Our target is the leucine-responsive regulatory protein from Pseudomonadota, and we start with a helical minibinder of 74 residues lying against it. Every structure and every binding outcome here comes from a prediction, and none is measured.

Here is the target: MLDQIDKNLLAALQENAHLTAQDLSERLNMSASQAGRRRQKLEAEGYIKTYRAHVDAARIGLNVQAFVQVHLATHGPEQARNFARMIELRPEITSVWTLTGDADYLLRVYCADLAALNVLIHDVILPHPTVARVQSQIVMDQLKQDAPLPT

And here is the starting binder: SYEERFFAISRRFRAAIDRDLEEAKRLYRELVDLFEEFKASGGFEEDAPPDSRGLAYYMESAIEGYENKIKAAQ

Computed backbone of the complex, before any changes:
Amino acid sequence: MLDQIDKNLLAALQENAHLTAQDLSERLNMSASQAGRRRQKLEAEGYIKTYRAHVDAARIGLNVQAFVQVHLATHGPEQARNFARMIELRPEITSVWTLTGDADYLLRVYCADLAALNVLIHDVILPHPTVARVQSQIVMDQLKQDAPLPT
Amino acid sequence: SYEERFFAISRRFRAAIDRDLEEAKRLYRELVDLFEEFKASGGFEEDAPPDSRGLAYYMESAIEGYENKIKAAQ
Repeated sequence: MLDQIDKNLLAALQENAHLTAQDLSERLNMSASQAGRRRQKLEAEGYIKTYRAHVDAARIGLNVQAFVQVHLATHGPEQARNFARMIELRPEITSVWTLTGDADYLLRVYCADLAALNVLIHDVILPHPTVARVQSQIVMDQLKQDAPLPT
Repeated sequence: SYEERFFAISRRFRAAIDRDLEEAKRLYRELVDLFEEFKASGGFEEDAPPDSRGLAYYMESAIEGYENKIKAAQ
């Protein structure tokens, strides 16, 4: 169970993962030793899963972001699992969700350009016999990045 | 590449399935043979690149779906 000190520590680290135990002690009005121990506990217990750089897609040449909804034609569980394994392994597909409602999967996709997106949708996903329909929406602008989770 | 070869045959299968069932069956066998060749080359190995393993899952699922289309057309 998280106490308020742990919640404040998680909030601080989500804003800046480079904060040292000294930084956290000053920001949260606790000793550096206490801040260090609490951070290690949060990491060990899995409240802090991993630390990753957040990369600017446009700067590395990934100029198209899209959300792709996939509706499956088949109800066979093995066939659906193999399709899911394929989409999880495609490097252009950075997130995959199962959804309630109409679509079976929602994919977040990054591609260099529209031609690459077209290849992924029309040559890879849509022609697959497991797939009944594909709907895609190209992101015009992302107004808010992955903001820190509220604690 | 295995991907290019598979997609080329798959396009021909999709064009044939509603017009020429015997041609669709021949193309299905070619897809199965290509999948077996790909498996023998190590496409499913745990240490294969993610793109290779992804293609393996794609082929396996697609072949099952094409088989079902043939059964439905008979």

The binder touches the target with two helices. From helix 1, E3 forms a salt bridge with target R90, while F7 and R14 rest against target V124 and P127. From helix 3, Y57 lies across target N82, R85, M86 and L89, and Y58 meets target M86, V124 and H128. We compare each mutant with the best design so far, which we call the reference.

## Mutant 1: D51R+Y58T

Relative to the start, D51R+Y58T strengthens the predicted association. Binder position 51 gives up its contact with target P91. The smaller T58 loses the tyrosine's hydrogen bonds, but keeps target V124 and hydrogen-bonds to R90. The pose shifts: binder F7 now reaches target V119 and D123, and binder R11 forms a salt bridge with D123. We cannot divide the credit, and both substitutions carry forward.

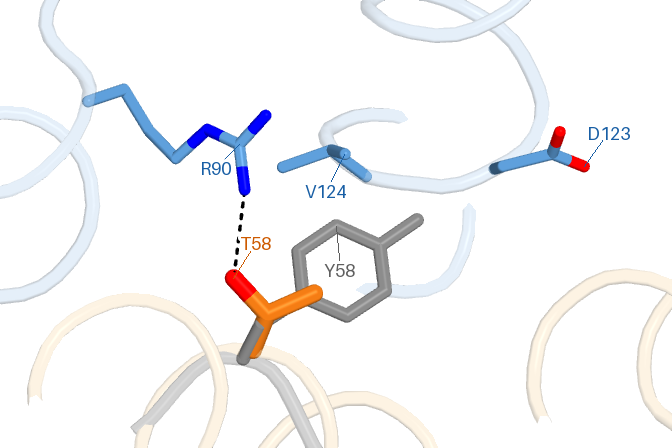
Y58T near target R90, D123 and V124, with the old binder laid onto the new pose, the old side chain gray, the new orange and target residues blue. Throughout, dashed lines are the polar contacts of just the one model drawn; the text counts only contacts that most of the models share.

## Mutant 2: F7L+Y57F

The model suggests that F7L+Y57F leaves affinity far lower than before. No reliable pose emerges, so we reason from the old contacts. Leucine may cover target V119, D123 and V124 less well than a ring, and binder position 57 loses a hydroxyl beside target R85, M86 and L89. Either could matter.

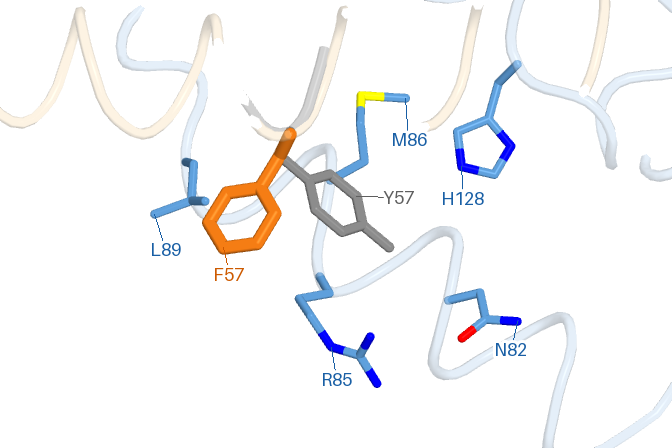
Y57F, overlaid on the reference pose, near target N82, R85, M86, L89 and H128.

## Mutant 3: F7N+G65K

In predicted binding, F7N+G65K is a large step backward, and the binder cannot be placed with confidence. Asparagine brings a polar amide to the target's two valines. Lysine adds a long chain where glycine only grazes target P127 and P129, and may not fit.

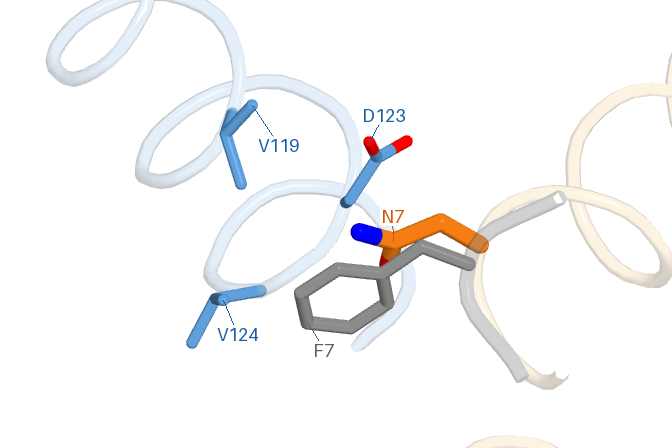
F7N beside target V119, D123 and V124.

## Mutant 4: S61G

Relative to the reference, S61G greatly strengthens the modelled association. The serine rests on target H128, whereas glycine only brushes that loop and N82. Meanwhile, binder T58 gains contact with target M86, and binder E60 hydrogen-bonds to target N82. Removing the side chain probably lets helix 3 settle closer. We keep it.

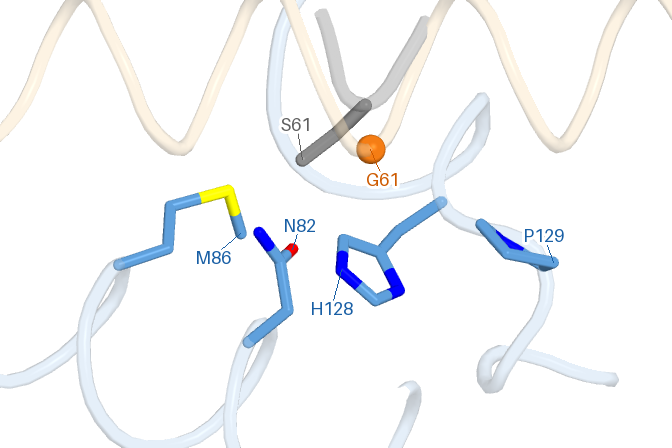
S61G among target N82, M86, H128 and P129.

## Mutant 5: E3D+T58S

E3D+T58S leaves computed affinity much lower, with no dependable pose. Each side chain loses just one carbon. Aspartate may fall short of the salt bridge to target R90, and serine offers less surface to target M86 and V124.

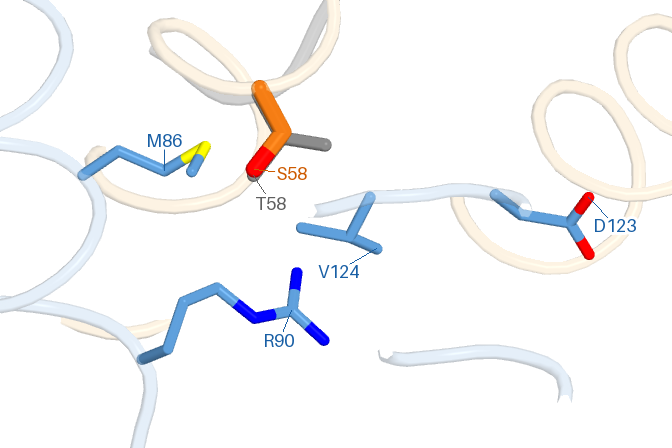
T58S beside target M86, R90, D123 and V124.

## Mutant 6: F7D+E64N

For predicted binding, F7D+E64N is a major setback, and the pose is uncertain. Aspartate would replace a hydrophobic contact with a negative charge next to target D123. Asparagine shortens a side chain that hydrogen-bonds to target Q79 and touches P129.

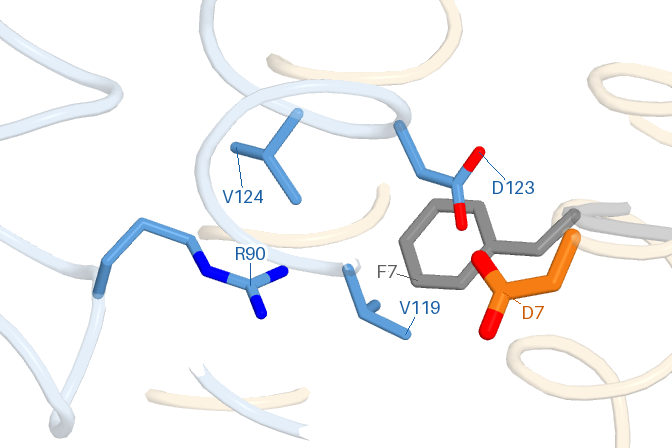
F7D, overlaid on the reference pose, near target R90, V119, D123 and V124.

## Mutant 7: T58M

T58M sharply weakens the predicted association. Threonine sits against target M86 and V124, while the methionine mutant has no reliable pose. You might expect methionine to suit those hydrophobic neighbours, and the contacts do not explain the loss.

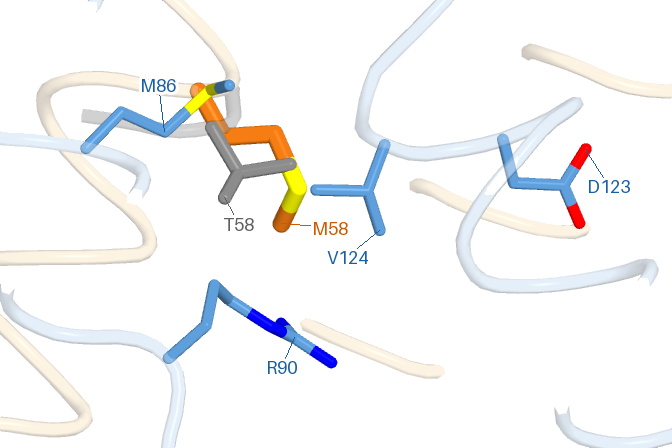
T58M beside target M86, R90, D123 and V124.

## Mutant 8: E22P

The model suggests that E22P leaves affinity about where it was. Proline can disturb a helix, but this position on binder helix 2 has no lasting target contact before or after. The reference stays.

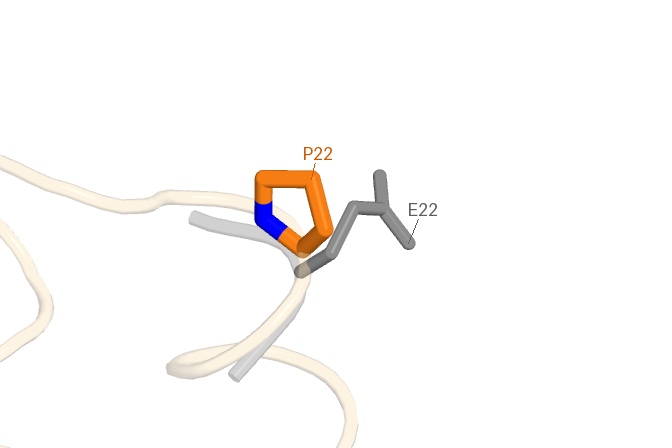
E22P, with no target residue close enough to draw.

## Mutant 9: R11A+Y66R

In modelled binding, R11A+Y66R is a long step backward, without a trustworthy pose. Alanine cannot make the salt bridge to target D123, and arginine replaces a ring lying on target P127. Aromatic rings often stack well on proline, so both losses could count.

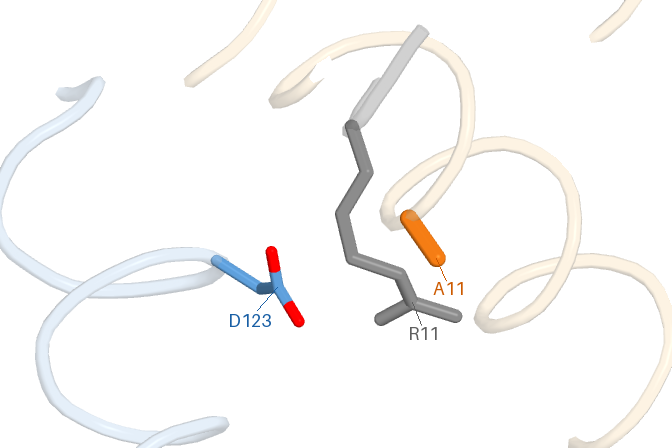
R11A, overlaid on the reference pose, beside target D123.

## Mutant 10: P50R+T58M

Relative to the reference, P50R+T58M strengthens the predicted association. Binder P50 only grazes target L89. Arginine lies against it, forms a salt bridge with target E88 and hydrogen-bonds to the E88 backbone. Binder M58 touches target M86 and V124, as threonine does.

Now recall mutant 7, which differs only at position 50. That comparison credits the arginine, which perhaps anchors a pose that can accommodate methionine. Both substitutions carry forward.

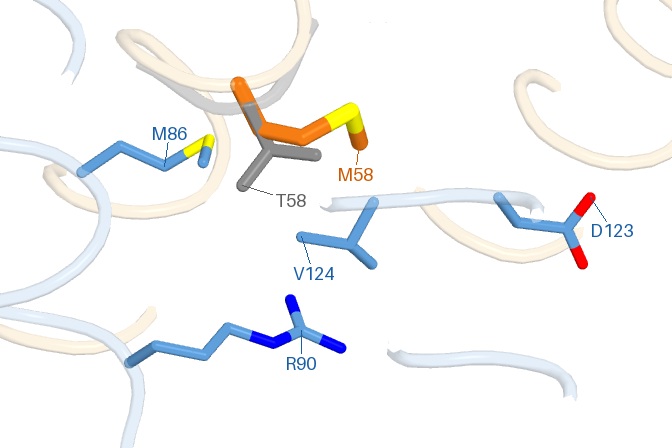
T58M with target M86, R90, D123 and V124 around it.

## Mutant 11: R51K+R53E

R51K+R53E leaves expected affinity far lower, and the pose is unresolved. Lysine keeps the charge at a position that hardly reaches target P91. Glutamate reverses the charge against target L89, next to the acidic E88. That makes it the likelier culprit, though it is not tested alone.

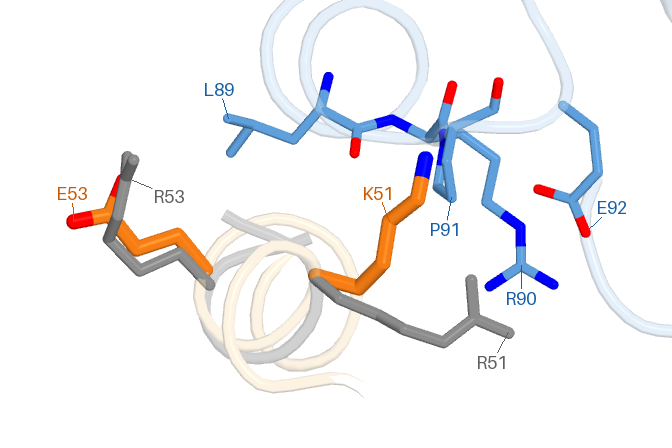
R51K+R53E, overlaid on the reference pose, near target L89, R90, P91 and E92.

## Mutant 12: R51L+M58Y

In computed binding, R51L+M58Y is a large loss. Leucine touches target R90, and tyrosine recovers its starting hydrogen bonds with target V124 and H128. But look at binder helix 1: F7 loses target V119 and D123, and R11 no longer rests against D123. The local gains seem to come at that helix's expense.

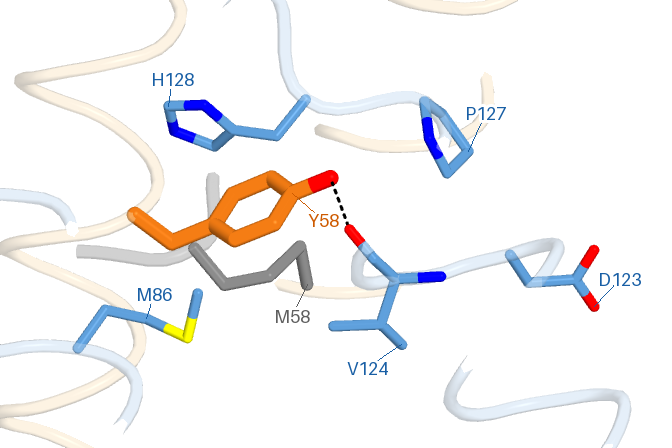
M58Y among target M86, D123, V124, P127 and H128.

## Mutant 13: L21R+M58W

L21R+M58W greatly weakens the modelled association. Tryptophan keeps target M86 and V124 and hydrogen-bonds to the backbone of D123 and V124, yet binder R14 loses its bond to the target H122 backbone. The bulky ring may nudge helix 1. Binder position 21 has no steady target contact either way, but arginine there could unsettle the fold.

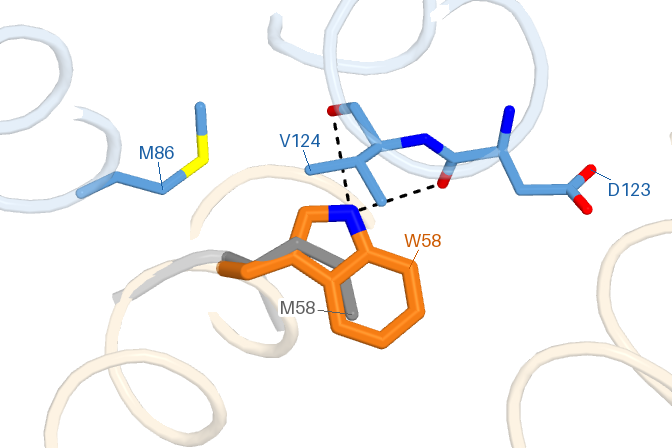
M58W beside target M86, D123 and V124.

## Mutant 14: R53M+Y66I

The model puts affinity much lower for R53M+Y66I and finds no convincing pose. Methionine removes the positive charge beside target L89, and isoleucine removes the flat ring on target P127. Hydrophobic character alone apparently falls short at one or both sites.

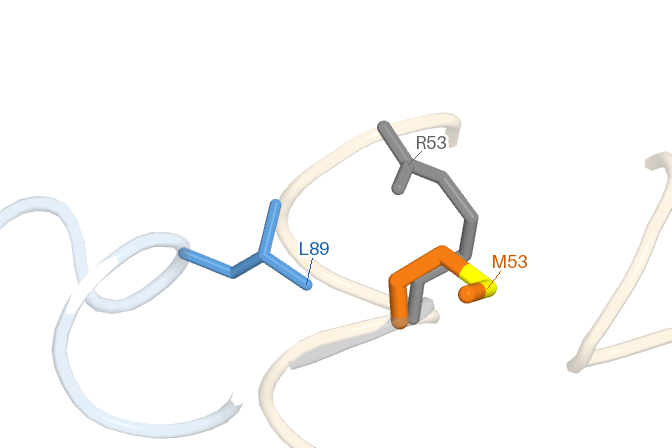
R53M, overlaid on the reference pose, beside target L89.

## Mutant 15: Y57E+Y66V

For predicted binding, Y57E+Y66V is a large step backward, with the placement in doubt. Binder Y57 spans target N82, R85, M86 and L89, and glutamate probably suits that partly hydrophobic surface poorly. Valine also offers target P127 less to lie against.

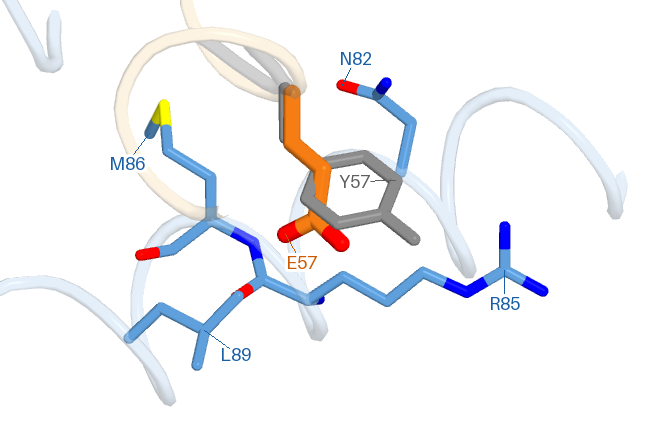
Y57E, overlaid on the reference pose, near target N82, R85, M86 and L89.

## Mutant 16: R14S+G61V

Relative to the reference, R14S+G61V severely weakens the computed association, leaving no reliable pose. Serine gives up arginine's salt bridge to target D123 and probably cannot reach the H122 backbone. Valine adds bulk near target H128, where even serine fares worse than glycine.

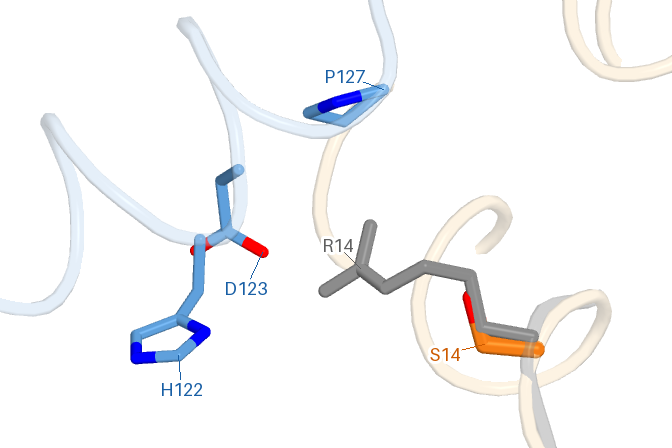
R14S, overlaid on the reference pose, near target H122, D123 and P127.

## The best design and what the target asks for

The best of the series is mutant 10. It differs from the start by P50R+D51R+Y58M+S61G, has a confidently modelled interface and is predicted to bind far better.

Here is its sequence: SYEERFFAISRRFRAAIDRDLEEAKRLYRELVDLFEEFKASGGFEEDAPRRSRGLAYMMEGAIEGYENKIKAAQ

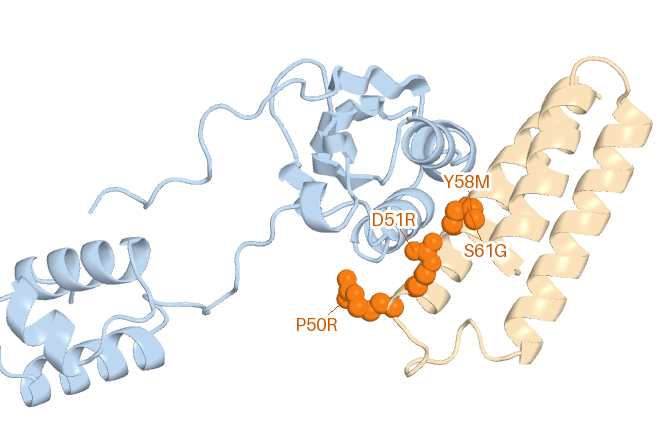
The final complex, with the target pale blue, the binder pale orange and side chains that differ from the start as orange spheres.

So what do the predictions favor? In the middle, they favor aromatic rings on hydrophobic surface: binder F7 on target V119 and V124, Y57 on target M86 and L89, and Y66 on target P127. Around these, they favor long side chains of complementary charge: binder E3 for target R90, R11 and R14 for target D123, and R50 for target E88. Binder E60 and E64 add hydrogen bonds to target N82 and Q79. Among all these, only the contribution of R50 is isolated.

The predictions also favor glycine at binder position 61. At position 58, they favor threonine, or methionine when R50 accompanies it. With the caution that paired substitutions deserve, they argue against large rings at 58, bulk at 61 or 65, and acidic residues at 7, 53 or 57. And whenever one helix gains a hydrogen bond, check what the other gives up.